Q: A phenylalanine sits beside an arginine on a helix of the target, a peptidase A2 domain-containing protein from Chloroflexota. How does a nanobody meet that site?

The target sequence: MTTLIFPYKEKQHPVFGQVSRPVLAVDLFVPRFGQWLTVQDILADTGADLSVVPLALGRVFVDEVESGIPVSLRGSITAVSTANAFLHTLTARLGDLQFTMPVAIALENNVPPILGRRDALDRFVARFVNGEELILQV

The starting nanobody: QVQLVQSGGGLVQAGGSLRLSCAASVRNLENQLTGWYRQAPGKQRELVADILNSKLTSYADSGKGRFTISRDNAKNTVYLQMNRLKPEDTAVYYCHALSLAGYVNSAWGQGTQVTVSS

Co-folded model of the target and the binder:
Amino acid sequence: MTTLIFPYKEKQHPVFGQVSRPVLAVDLFVPRFGQWLTVQDILADTGADLSVVPLALGRVFVDEVESGIPVSLRGSITAVSTANAFLHTLTARLGDLQFTMPVAIALENNVPPILGRRDALDRFVARFVNGEELILQV
Amino acid sequence: QVQLVQSGGGLVQAGGSLRLSCAASVRNLENQLTGWYRQAPGKQRELVADILNSKLTSYADSGKGRFTISRDNAKNTVYLQMNRLKPEDTAVYYCHALSLAGYVNSAWGQGTQVTVSS
Repeated sequence: MTTLIFPYKEKQHPVFGQVSRPVLAVDLFVPRFGQWLTVQDILADTGADLSVVPLALGRVFVDEVESGIPVSLRGSITAVSTANAFLHTLTARLGDLQFTMPVAIALENNVPPILGRRDALDRFVARFVNGEELILQV
Repeated sequence: QVQLVQSGGGLVQAGGSLRLSCAASVRNLENQLTGWYRQAPGKQRELVADILNSKLTSYADSGKGRFTISRDNAKNTVYLQMNRLKPEDTAVYYCHALSLAGYVNSAWGQGTQVTVSS
């Protein structure tokens, strides 16, 4: 019986000034340091199949980004696209829960870190409450 | 935005030493990863060393035992001490900083040439 509560955070937005976002902090294991690194402000995104991190962050967790499985991320990419990310399995921790999940490491830095569905959000009963808090229950 | 200003570098004979410096703008530094990469002509940019929170260090095999990364938090500056330099260490050296507080921000320094003559 684990309930995790993440208040939304206000973030700067180039058009709207400020927006309130369902972000959370996730610990990700860094093999070369043998340590957990807390990544703040990961967007919980039920519309994303896969979790995503920008290239600079991805390099923290893997030595060779392009050794992963090539994937094409939707949205900011043209309909005809080559691989723009590489899939790797990372070890994550939320509260006392430790798990592995696939993460697409993007080849650019202009994407926010995203917690997607596969082996991540889908592990929980996820509740997005009144634009104010994210509740994850397992 | 993080802005990085590098100093140091230059021409040195094999066996010599250089110290590279990378000064960053001030931010909340508790989850900041700063490091040094290098790029030789015709090669990809590769990690040389990095340091997390002024304490946890990692080194690429190419410089392990010869290179030391350190951080002066008061000056928000990261140093790479390079000893017993070899001609194969010749490259442009770039510092890179990644802030994990708030939005993910990263920046590269302007690069500095290190040339090791035989």

A: All structures and binding outcomes here are computed, and none is measured. Numbering is sequential along each chain, with no antibody scheme. Binder L33, L52 and L56 surround that phenylalanine, target F33. Binder D50 forms a salt bridge with target R32, and binder S58 hydrogen-bonds to it. In CDR3, L98 rests on target A56 and L57, and L100 on target L37. Each trial is compared with the reference, the best design so far.

Q: Trial 1 makes L52->D in CDR2 and S106->D in CDR3. What happens?

A: It is a far poorer predicted binder, with no reliable placement on the target. Binder L52 lies against target F33 and L37 in the reference, while S106 only grazes target A56 and N109. A carboxylate on that hydrophobic patch is probably costly, though the two substitutions are not separated.

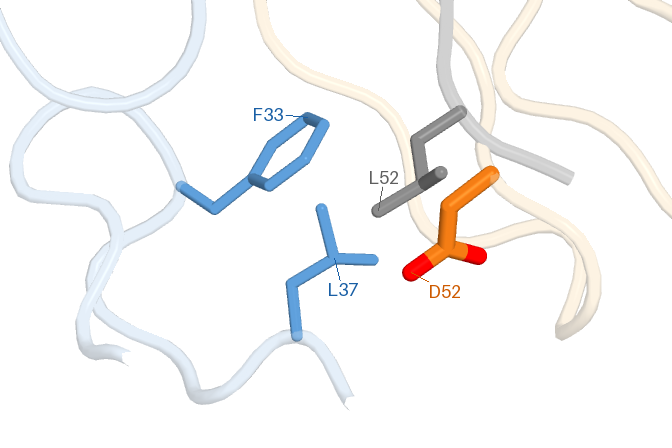
L52->D beside target F33 and L37, with the old side chain gray, the new one orange and target residues blue. Dashes in these pictures mark polar contacts in a single prediction; the text follows the consensus of the predictions, so the two can differ.

Q: Trial 2 pairs N31->D in CDR1 with S58->Y in CDR2. How does it compare?

A: Predicted binding is about the same, so the starting design remains the reference. Binder position 31 loses a faint touch on target T38. Y58 lies against target R32 and F33 as the serine does, but lacks its hydrogen bond to R32. The larger ring may make up for that loss.

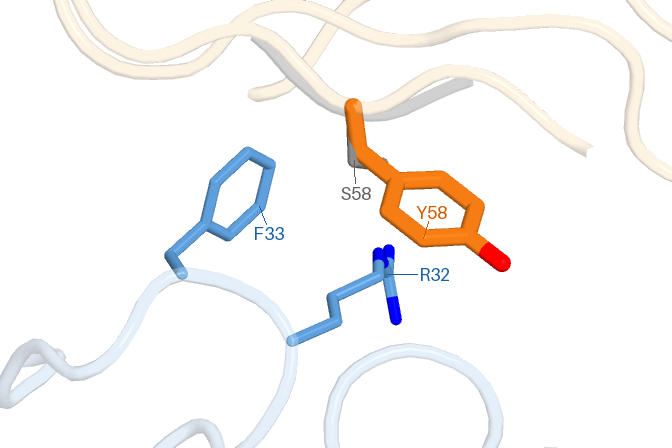
S58->Y with target R32 and F33.

Q: What about trial 3, with A101->R and S106->E in CDR3?

A: This is a better predicted binder and becomes the reference. Where the alanine has no lasting contact, binder R101 lies along target Q40 and forms a salt bridge with D41, despite the like charge of target K9 nearby. Binder E106 turns a marginal contact into a hydrogen bond with target N109. Binder L47, D50 and V104 also gain packing on target R32, F33 and N109, respectively. Longer polar side chains seem to reach new partners, but neither can be credited alone.

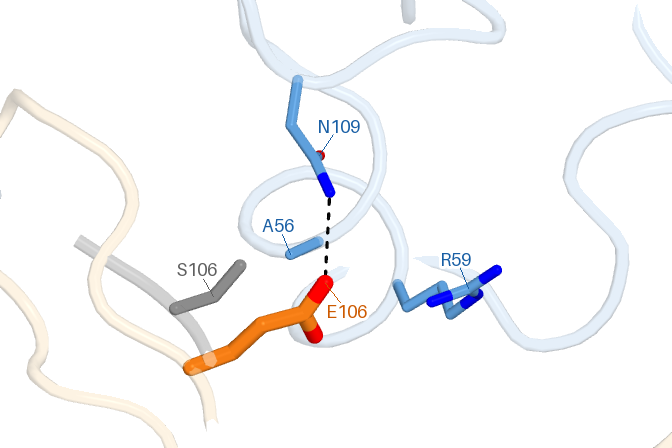
S106->E with target A56, R59 and N109.

Q: Trial 4 is N31->I alone. What follows?

A: A better predicted binder results, and I31 is carried forward. Neither residue holds a contact with the target, so the effect is presumably indirect. Binder Y37, in the framework, now meets target R59, and binder V104 moves from target N109 to L57. A backbone hydrogen bond between binder G102 and target Q40 is lost.

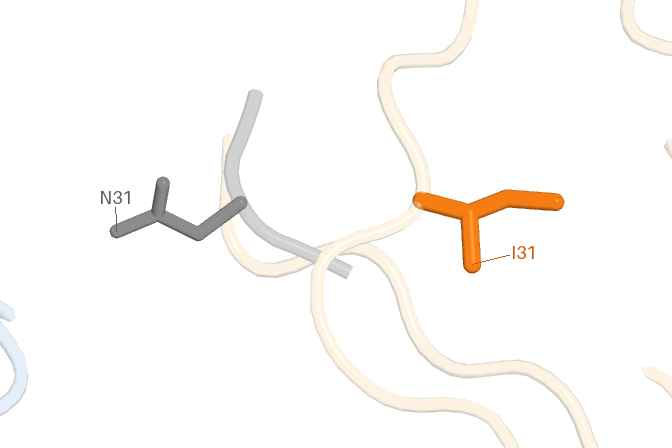
N31->I, with the old binder laid onto the new pose and no target residue close enough to draw.

Q: Trial 5 combines L56->V in CDR2 with N105->T in CDR3. Where does it stand?

A: It is level with the reference as a predicted binder, and neither substitution is kept. Binder V56 covers target F33 and Q35 just as leucine does, suggesting that a shorter hydrophobic side chain suffices. Binder position 105 stays clear of the target.

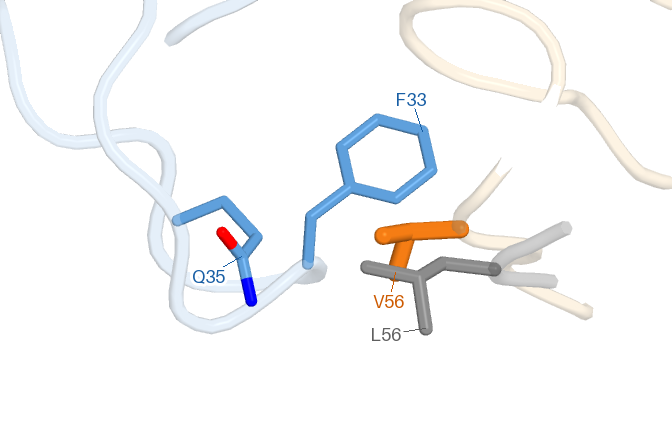
L56->V with target F33 and Q35.

Q: And trial 6, with I51->Y and S58->F in CDR2?

A: The variant is a poorer predicted binder and is dropped. Binder F58 still lies on target R32 and F33, but Y51 loses the isoleucine's light touch on F33. Binder G102 regains its bond to target Q40, while binder Y37 leaves target R59. Since tyrosine at 58 is tolerated in trial 2, the bulk at 51 may be responsible, but this pair cannot settle it.

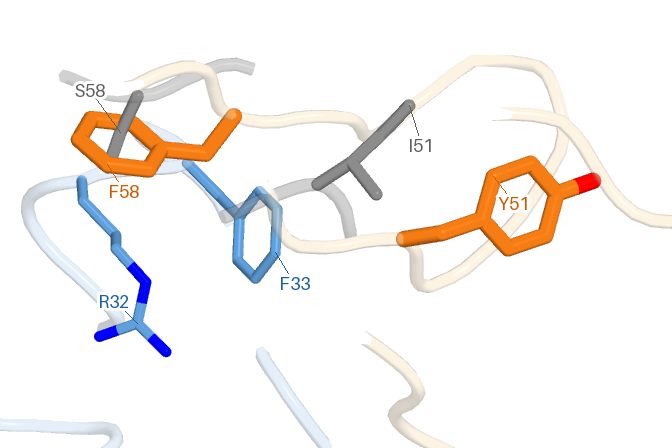
S58->F and I51->Y with target R32 and F33.

Q: Trial 7 brings L52->V in CDR2 and G102->D in CDR3. What is the result?

A: It is a far poorer predicted binder, so the reference stands. The nanobody shifts on the target. Binder V52 gives up leucine's contact with target F33 and only brushes L37, while binder D102 trades faint contacts with target Q40 and D41 for one with K11. Valine may be too short, or aspartate may disturb a loop that relies on glycine's flexibility.

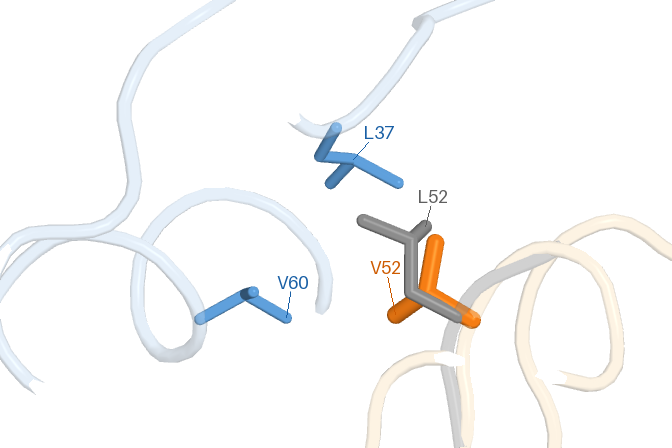
L52->V with target L37 and V60, the old binder laid onto the new pose.

Q: Trial 8 takes L56->V by itself. How does it fare?

A: As a predicted binder it is essentially unchanged, and it is not adopted. Binder V56 keeps target F33 and Q35. The contact of binder Y37 with target R59 disappears, apparently at little cost.

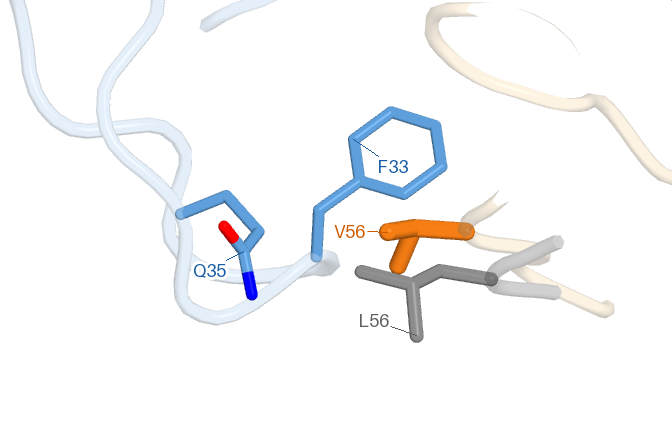
L56->V on its own, with target F33 and Q35.

Q: Trial 9 joins Q32->A in CDR1 to L56->V. What does that do?

A: Predicted binding stays about even, and the reference holds. Binder A32 just reaches target L37, where the glutamine has no stable contact. Binder V56 keeps the same partners, and binder Y37 again loses target R59. The glutamine appears dispensable.

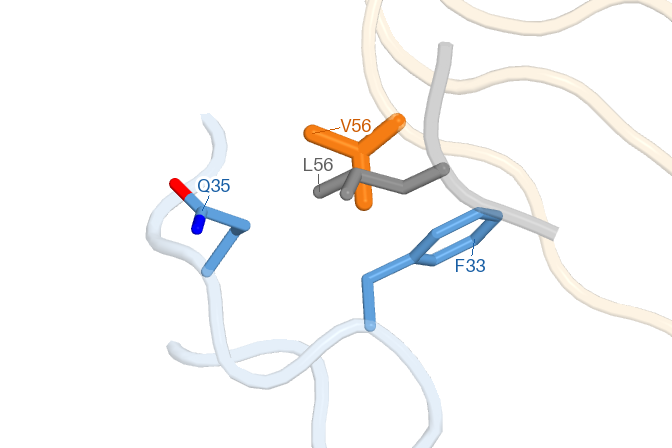
L56->V in the paired variant, with target F33 and Q35.

Q: What comes of S58->P in trial 10?

A: It gives a poorer predicted binder and is discarded. Binder position 58 leaves target R32 and F33 for Q35, where it packs and makes a backbone hydrogen bond. Binder Y37, L47 and L56 lose target R59, R32 and F33, respectively. Proline's constrained backbone plausibly reshapes this stretch, and the new bond does not seem to compensate.

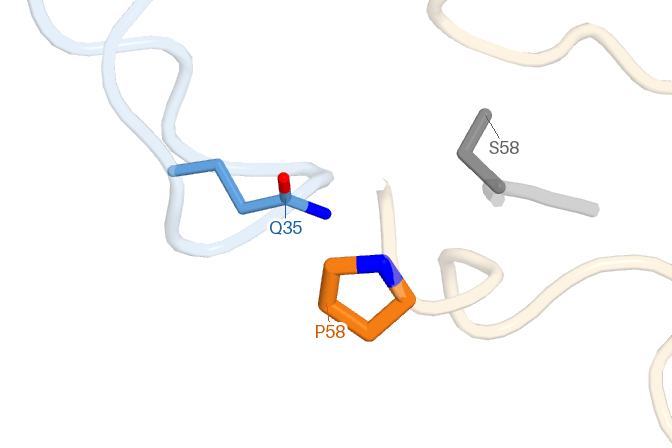
S58->P with target Q35, the old binder laid onto the new pose.

Q: Trial 11 makes L100->Q and E106->I in CDR3. How does that go?

A: This too is a poorer predicted binder, and both are left behind. Binder L100 rests on target L37 and L57, whereas Q100 hydrogen-bonds to the backbone of target T38 and Q40 and lies against V39 and Q40. In the reference, binder E106 has a salt bridge with target R59 as well as its bond to N109; I106 keeps only the packing on target A56. Binder Q32 gains target L37. Either the lost hydrophobic contacts or the lost polar ones could explain the decline.

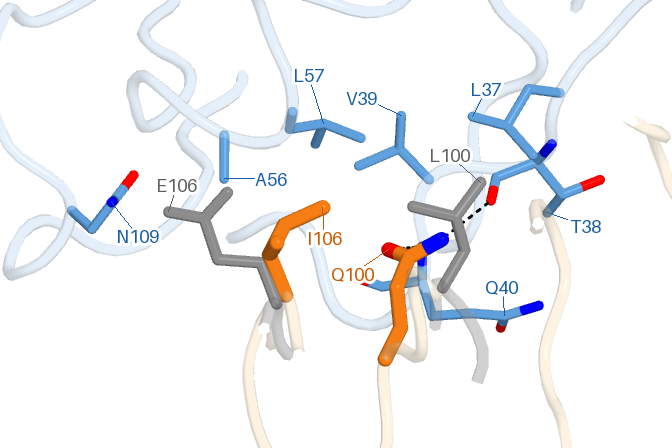
L100->Q and E106->I with target L37, T38, V39, Q40, A56, L57 and N109.

Q: Trial 12 combines Q32->A, L33->I, L56->V and N105->T. What is predicted?

A: The combination is a better predicted binder, and all four enter the reference. Binder I33 sits on target F33 and V60, as the leucine does. Binder A32 skims target L37, V56 keeps target F33 and Q35, and T105 stays off the target. Those three make little difference in earlier trials, which hints that isoleucine's branching fits better, but L33->I is never tested alone.

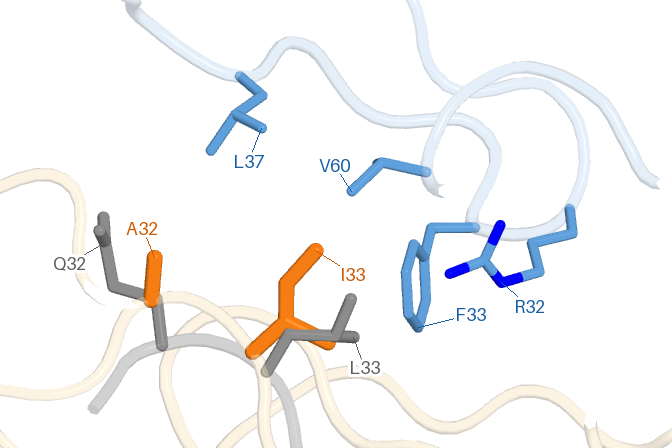
L33->I and Q32->A with target R32, F33, L37 and V60.

Q: Trial 13 is E30->S in CDR1. What is the effect?

A: It is neither a better nor a poorer predicted binder, so E30 stays. Neither side chain engages the target, which fits the lack of effect.

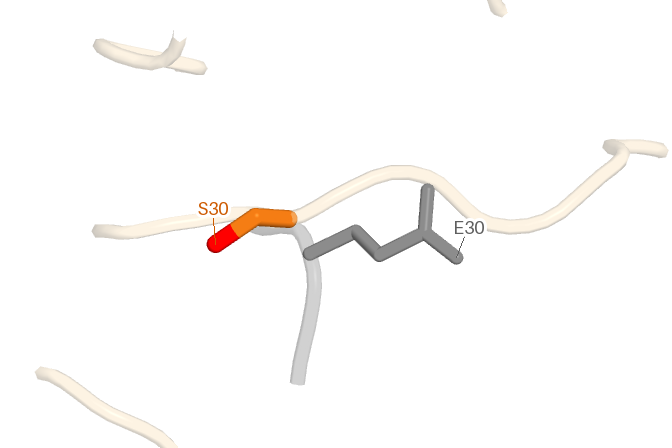
E30->S, with no target residue close enough to draw.

Q: How about trial 14, with L29->S in CDR1 and Y103->G in CDR3?

A: The pair yields a better predicted binder and becomes the reference. Neither position has a persistent target contact before or after, so the contacts leave the gain unexplained.

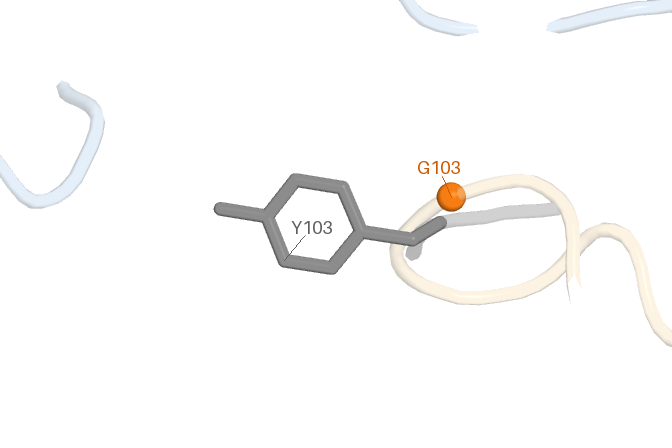
Y103->G, with no target residue near enough to show.

Q: Trial 15 makes L52->K in CDR2. What happens?

A: It is a far poorer predicted binder and is rejected. Binder L52 lies against target F33 and Q35, but with lysine no dependable bound arrangement emerges. This lone substitution suggests that a charge is poorly tolerated in place of that hydrophobic contact, consistent with the aspartate variant.

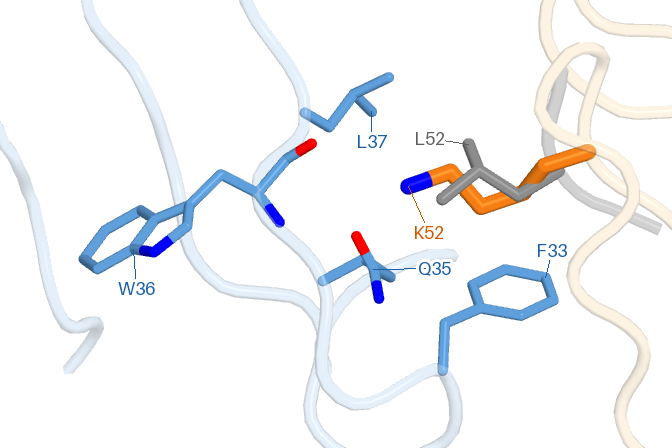
L52->K with target F33, Q35, W36 and L37, the variant laid onto the earlier design's pose.

Q: Which design is best overall?

A: The one from trial 14, a far better predicted binder than the start, with a confidently modelled interface. It carries L29->S, N31->I, Q32->A, L33->I, L56->V, A101->R, Y103->G, N105->T and S106->E.

Its sequence: QVQLVQSGGGLVQAGGSLRLSCAASVRNSEIAITGWYRQAPGKQRELVADILNSKVTSYADSGKGRFTISRDNAKNTVYLQMNRLKPEDTAVYYCHALSLRGGVTEAWGQGTQVTVSS

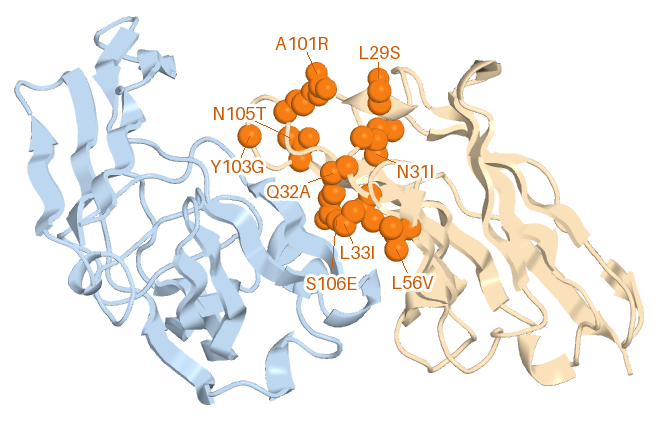
The final complex, with the target pale blue, the binder pale orange and side chains that differ from the start as orange spheres.

Q: What does this target want from a binder?

A: The predictions favor hydrophobic side chains around target F33: isoleucine at binder 33, leucine at 52, and valine or leucine at 56. Beside them, binder D50 pairs with target R32, flanked by binder L47 and S58. In CDR3 they favor nonpolar contacts, with L98 on target A56, L100 on target L37, and V104 on target P54, L57 and P113. An acidic binder E106 suits target R59 and N109, with binder Y37 also against R59.

They disfavor replacing binder L52, especially with a charge, and placing proline at 58. The pairs I51->Y with S58->F and L100->Q with E106->I are also best avoided. Positions off the interface, such as binder 31, can still change predicted binding.